An exposed β-strand edge offers a binder backbone hydrogen bonds, but water can supply these too, so a partner must also fit the side chains around the edge. This is the problem posed by a HicA family toxin from a type II toxin-antitoxin system of Aureispira, here paired with a 70-residue minibinder. The structures and binding effects that follow are plausible, but all are computed rather than measured.

Target sequence, possibly one domain of the protein: MAKRKLKYTPANLKKLENLFKEVGYKIIYEKGHFNSGYCIVNERKTIVVNKFYKTDTRITCLLTILNEIEVSIEDLEPETGTFYQDLDF

Starting binder: GIRVEYIPTPDYTKVEIIMIEDGKEIGYFVLILKKGETKPLKEIVKEFLRKVMGMDLSDVEFDEKYYIVN

Modelled complex:
Amino acid sequence: MAKRKLKYTPANLKKLENLFKEVGYKIIYEKGHFNSGYCIVNERKTIVVNKFYKTDTRITCLLTILNEIEVSIEDLEPETGTFYQDLDF
Amino acid sequence: GIRVEYIPTPDYTKVEIIMIEDGKEIGYFVLILKKGETKPLKEIVKEFLRKVMGMDLSDVEFDEKYYIVN
């Protein structure tokens, strides 16, 4: 089965948010002069996305961060692992 | 001290921020900025760290490296 491009829908945004939560990230939406960011300080994992962004831009931000971090498929629930493996980003 | 590196890509600018104290890395942060951002980067970084981590860096020395992509 060929990988499919992710559609930028609210349902897929939720799946991405859930994926990051399973990896141990807290996601916050906050005002700022940034698109997004992440940090790891004292074992705290936090993602911030600009709170004025809409679904499509939020998905783009989260996919960018996903490409920058390491994800162990073994740490994901089976459903989430399937979702992650089918992503083309 | 704080070490800041700018890493341009075709679609965005990645800013890597490494906090170092007594020769040890105590924090690692990445910001994703749209290209064409005009606000001073030091202020963006301080704003991000204050809002996300509650850190006040007003008197902290920055060691910055800049990469510019057109």

The binder's third strand runs along the target's edge, with Y28, V30 and I32 making backbone hydrogen bonds to target I40, Y38, S36 and N35. The binder's helix lays F48, V52 and M53 over a largely nonpolar patch that includes target F34, V41 and V48. Nearby, a target helix presents T64, I65 and E68.

The first mutant is K14R/I32L. Binder K14, on the second strand, forms a salt bridge with target E68, while I32 touches target S36 and T64. With both swaps in place, the binder is predicted to bind about as well as before, and the starting design stays. R14 keeps the salt bridge, and L32 keeps the backbone bonds and T64 but loses side-chain contact with S36. Both swaps conserve the chemistry, which probably explains the tie.

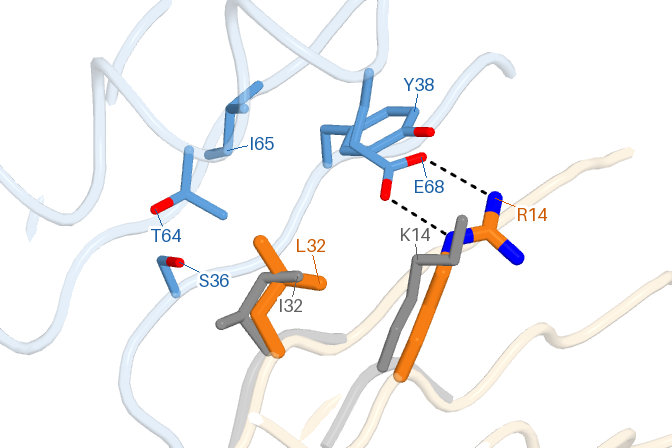
K14R/I32L, with old side chains in gray, new ones in orange, and target S36, Y38, T64, I65 and E68 in blue. In every panel, a dashed line is a polar contact in that particular model; a bond that most other predictions lack is treated as absent in the text.

F29L replaces a third-strand ring that rests against target C39 and V41. For this variant, the predicted affinity improves, making it the best design so far. L29 touches only C39, but binder M19 now reaches V41 and binder I26 gains a backbone bond to target N42, although binder E47 loses its hydrogen bonds to target H33. The smaller side chain may let this end of the strand settle closer.

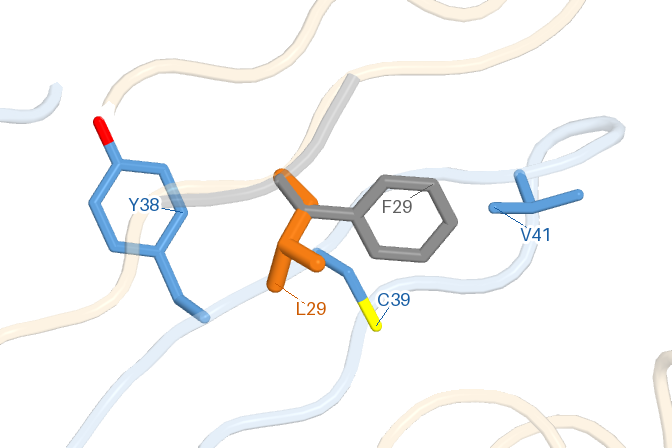
F29L beside target Y38, C39 and V41.

Y28F removes the hydroxyl from a strand residue that touches target Y38 and pairs with the backbone of I40. Predicted binding moves in neither direction, and the swap is set aside. F28 retains both interactions and also leans against I40, suggesting that the hydroxyl contributes little.

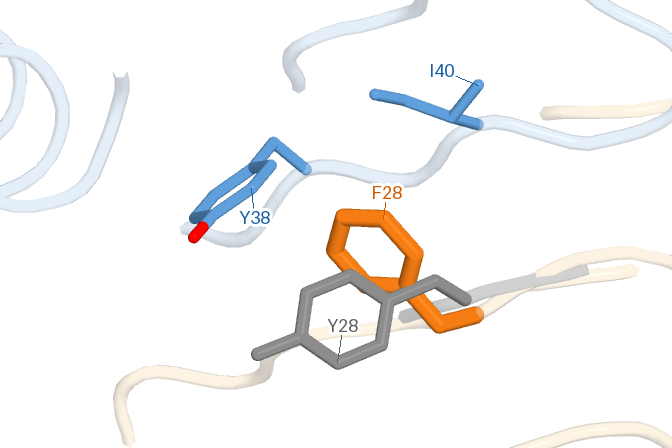
Y28F beside target Y38 and I40.

F48W enlarges a helix residue that lies against target F34, C39 and V48. Binding drops, according to the model, so F48 stays. The tryptophan keeps those neighbors and adds target G37, but contacts with target N35, H33 and R44 are lost elsewhere. The bulkier ring may shift the binder enough to loosen other parts of the interface.

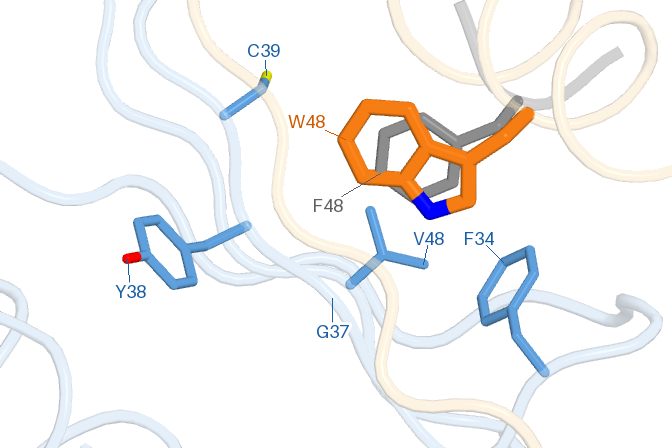
F48W among target F34, G37, Y38, C39 and V48.

K39V changes a binder loop residue that touches target H33. Should this swap be adopted, the target is expected to be held more weakly, so the lysine is retained. V39 finds no lasting partner, and binder I32 loses its backbone bond to target N35 and its packing against N35 and S36. In this setting, the long lysine may help seat that end of the interface.

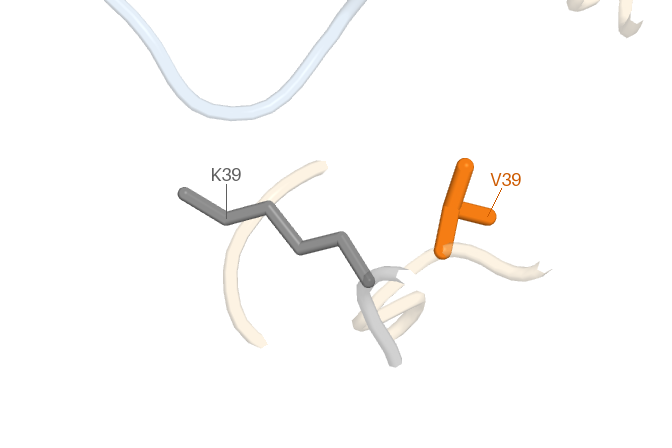
K39V, with the old binder laid onto the new pose and no target residue close enough to draw.

In I32V/E37L, the old strand residue I32 touches target N35 and S36, and the old loop residue E37 hydrogen-bonds to target H33. With this pair in place, modelled binding is about the same, and neither swap is kept. V32 reproduces the contacts of isoleucine, while L37 lets go of H33. That hydrogen bond may be worth little, or small rearrangements around target F34 may offset its loss.

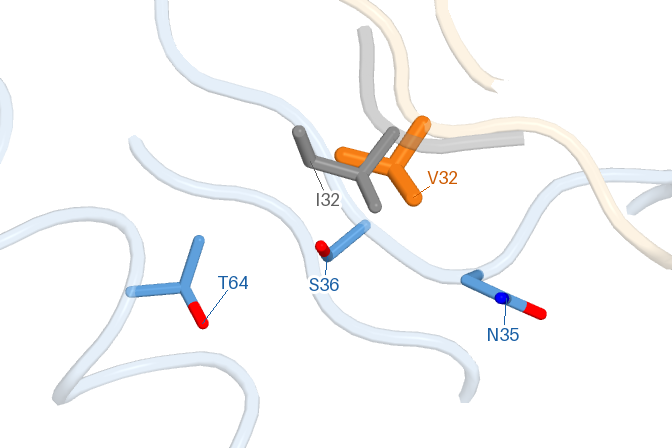
I32V beside target N35, S36 and T64.

I32F puts an aromatic ring at the same strand position, where isoleucine meets target N35 and S36. The computed affinity of this variant improves, and F29L/I32F becomes the best design so far. F32 preserves the backbone bonds and the contact with S36 while extending to target Y38, T64 and E68. The ring appears to span the space between the target's strand and helix more fully than isoleucine, leucine or valine can.

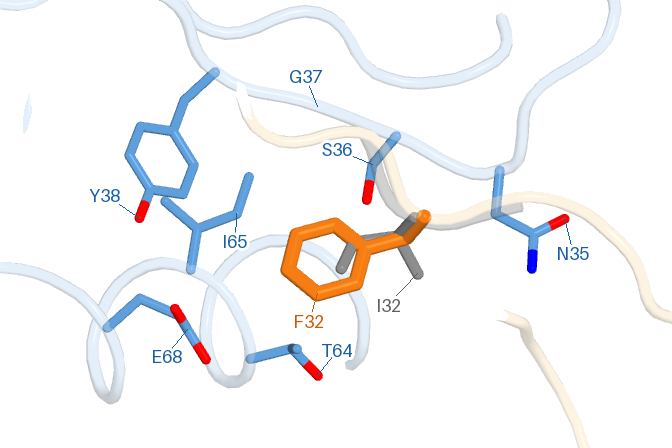
I32F among target N35, S36, G37, Y38, T64, I65 and E68.

K34M/E37F alters the loop after the third strand, where K34 only grazes target N35 and Y53, and E37 touches target H33. The direction of predicted binding is upward, and both swaps are carried forward. M34 still only grazes the target and F37 has no stable contact, but binder E47 gains a hydrogen bond to H33, and binder F48 and V52 meet target G37 and V48, respectively. The benefit may be indirect, and neither swap can be credited alone.

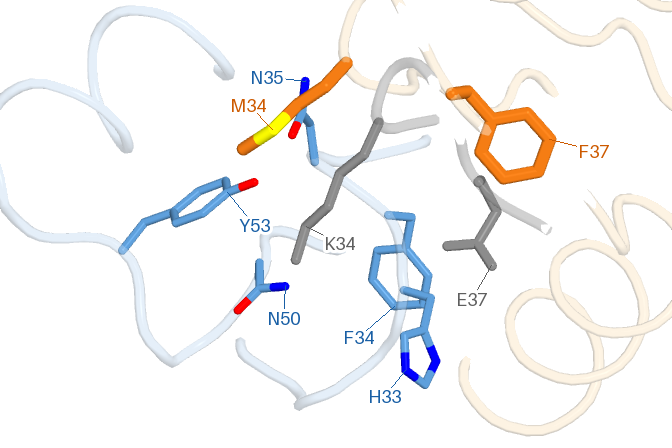
K34M/E37F near target H33, F34, N35, N50 and Y53.

M34P/L49V changes the loop methionine that skims target N35 and Y53, along with a helix leucine that has no regular target contact. In the model, binding drops, and the pair is discarded. P34 rests against target F34 and N35, while V49 stays off the interface, so the contacts do not explain the loss. Proline could strain the loop, or valine, a poor helix former, could unsettle the fold.

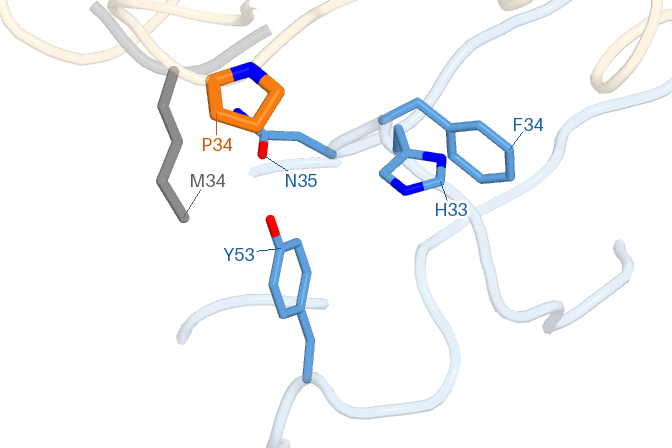
M34P near target H33, F34, N35 and Y53.

Y28Q exchanges a ring for a polar amide at the strand position that pairs with target I40. Were it adopted, the target would be held far more weakly, by prediction, so Y28 stays. The backbone bond survives, though binder F48 loses target G37. Since phenylalanine is tolerated here, an aromatic ring may support the strand in a way that target contacts alone do not reveal.

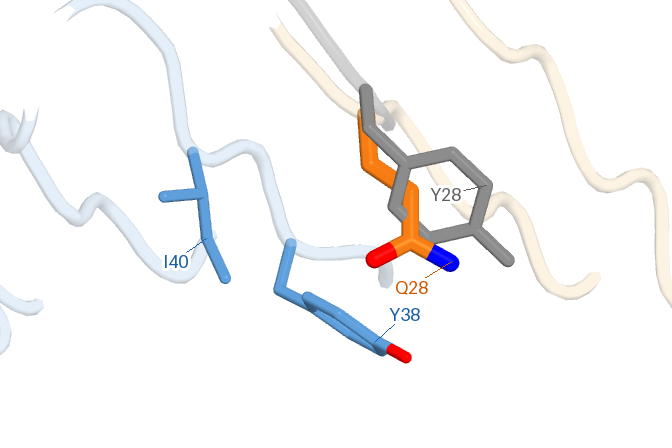
Y28Q beside target Y38 and I40.

L29F restores the original ring where leucine now touches target C39 and V41. For this variant, the predicted affinity declines, and L29 is kept. F29 has the same partners, but the backbone bond from binder I26 to target N42 disappears. That bond arrives with leucine and leaves with phenylalanine, supporting the idea that bulk here hinders strand pairing.

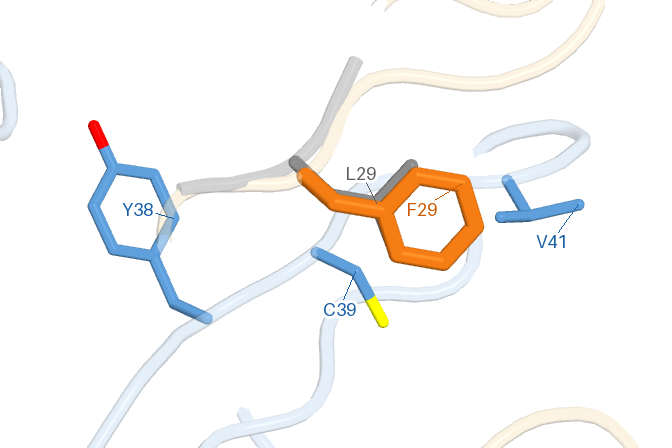
L29F beside target Y38, C39 and V41.

M55E puts a charge in the loop after the binder's helix, where methionine currently has no persistent target contact. Predicted binding moves downward, and the swap is dropped. E55 makes no lasting contact either, despite the nearby target R44. The contacts leave this result unexplained.

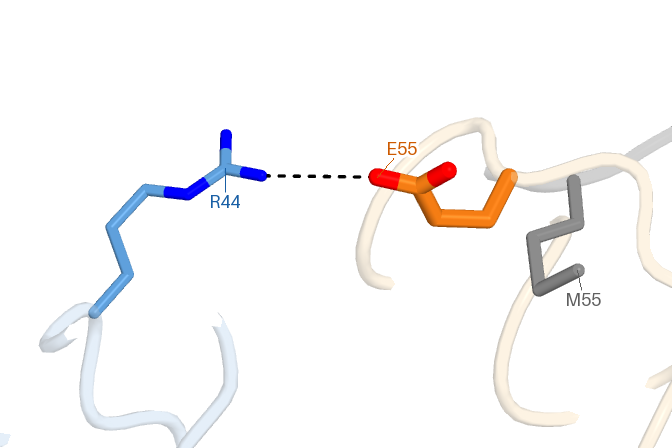
M55E near target R44.

I26R changes the third-strand residue whose backbone pairs with target N42. Binding falls sharply, according to the model, and I26 remains. R26 loses that bond and merely brushes target V41 and N42. The β-branched isoleucine favors an extended backbone and probably holds the strand in position better than a flexible, charged arginine.

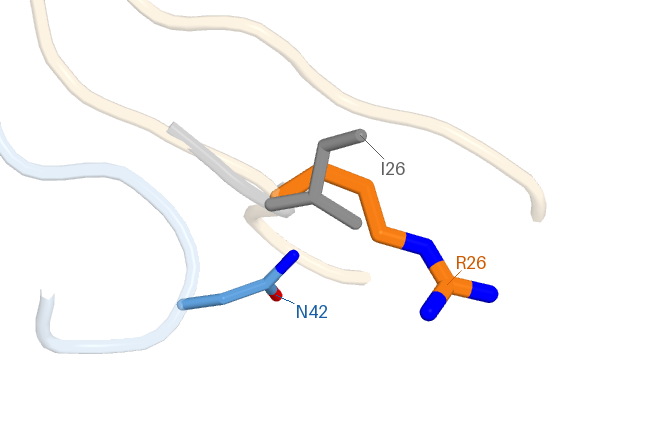
I26R beside target N42.

K39V is now made in a binder carrying F29L/I32F/K34M/E37F, in which K39 has no consistent target contact. Should the swap be adopted here, the target is expected to be held more tightly, and it joins the best design so far. V39 touches target H33, while binder M19 and E47 gain contacts with target V41 and F34, respectively. The swap that earlier removed an H33 contact now creates one, perhaps because the intervening swaps have repositioned the loop.

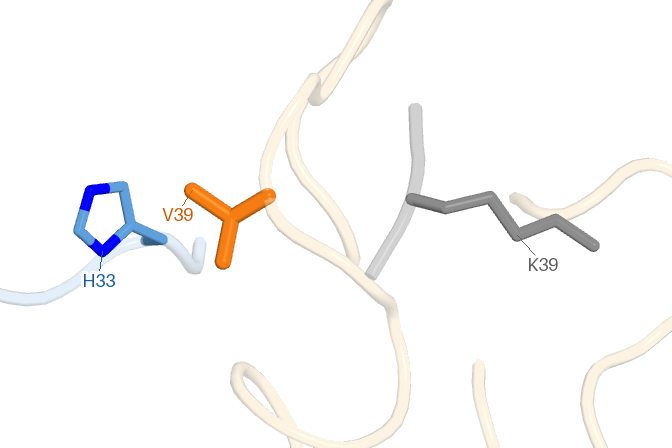
K39V beside target H33, with the old binder laid onto the new pose.

M34P is next made alone, at a loop position where methionine now lies against target H33, F34 and N35. With proline in place, the binder is predicted to bind far worse, so M34 stays. P34 keeps F34 and N35 but loses H33, and binder M19 and L29 both part from target V41. Proline's constrained backbone probably suits this loop poorly, which may also account for the M34P/L49V result.

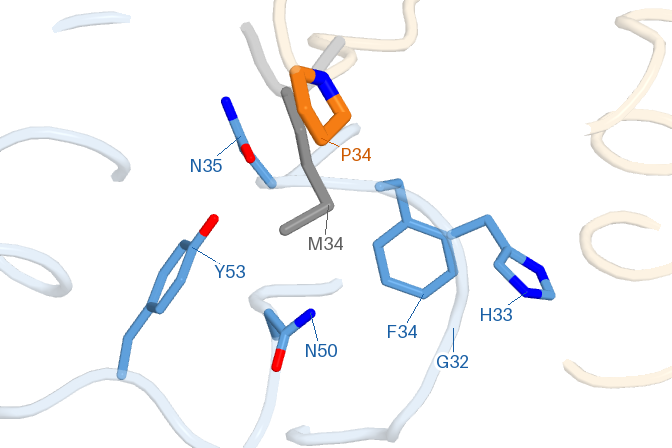
M34P near target G32, H33, F34, N35, N50 and Y53.

I68V trims a loop residue near the binder's C-terminus that does not engage the target. The computed affinity of this variant holds steady, and the swap is not kept. V68 also lies off the interface, where a slightly smaller side chain presumably matters little.

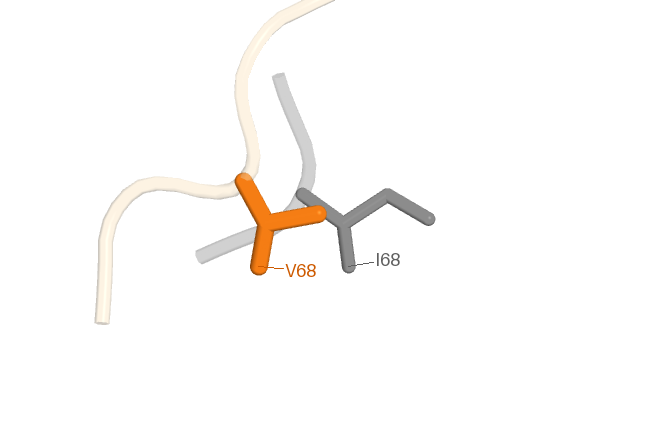
I68V, with no target residue close enough to draw.

Y28Q is tried in the binder that now includes V39, with Y28 still paired to target I40. The predicted direction is steeply downward, and tyrosine is retained. Q28 again keeps the backbone bond, but binder L29, L31 and L33 lose their respective interactions with target V41, F34 and N35. A large loss in both backgrounds strengthens the inference that the ring helps organize the strand.

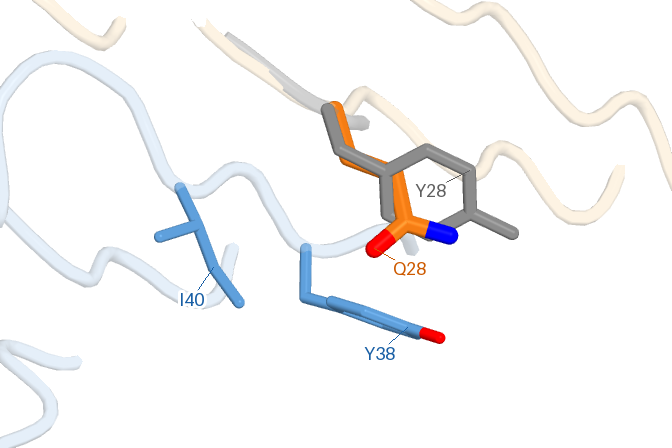
Y28Q with target Y38 and I40.

The best design overall is F29L/I32F/K34M/E37F/K39V. It is predicted to bind far better than the starting design, and its interface is modelled with confidence.

Final binder: GIRVEYIPTPDYTKVEIIMIEDGKEIGYLVLFLMKGFTVPLKEIVKEFLRKVMGMDLSDVEFDEKYYIVN

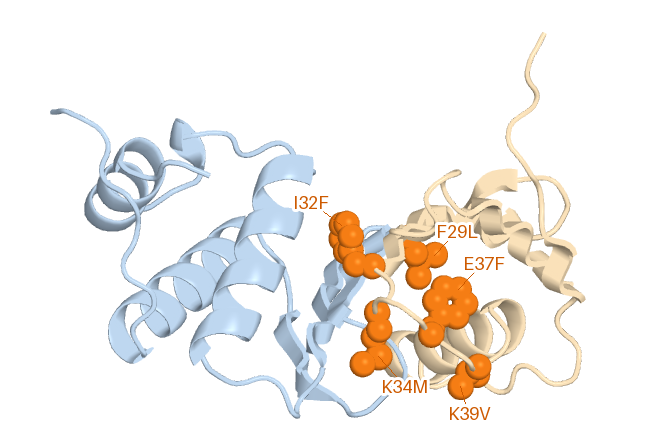
The whole final complex, with the target in pale blue, the binder in pale orange, and side chains that differ from the start as orange spheres.

Against this target, the predictions favor a binder strand that pairs with the edge from target N35 to N42, using the backbones of binder positions 26, 28, 30 and 32. Along that strand, they favor isoleucine over arginine at 26, an aromatic ring at 28, and leucine over phenylalanine at 29, facing target C39 and V41. At 32, they prefer a phenylalanine that reaches from target Y38 to the target's helix. A positive side chain at binder 14, either lysine or arginine, maintains the salt bridge to target E68.

The binder's helix covers the nonpolar patch around target F34 and V48, where phenylalanine fares better than tryptophan at binder 48. Near target H33, the predictions favor binder M34 and F37, adopted as a pair, and V39 only in the later background, where it reaches the histidine. They disfavor glutamine at 28, proline at 34 and glutamate at 55. Above all, they favor side chains that fill the available space while leaving the strand paired at both ends.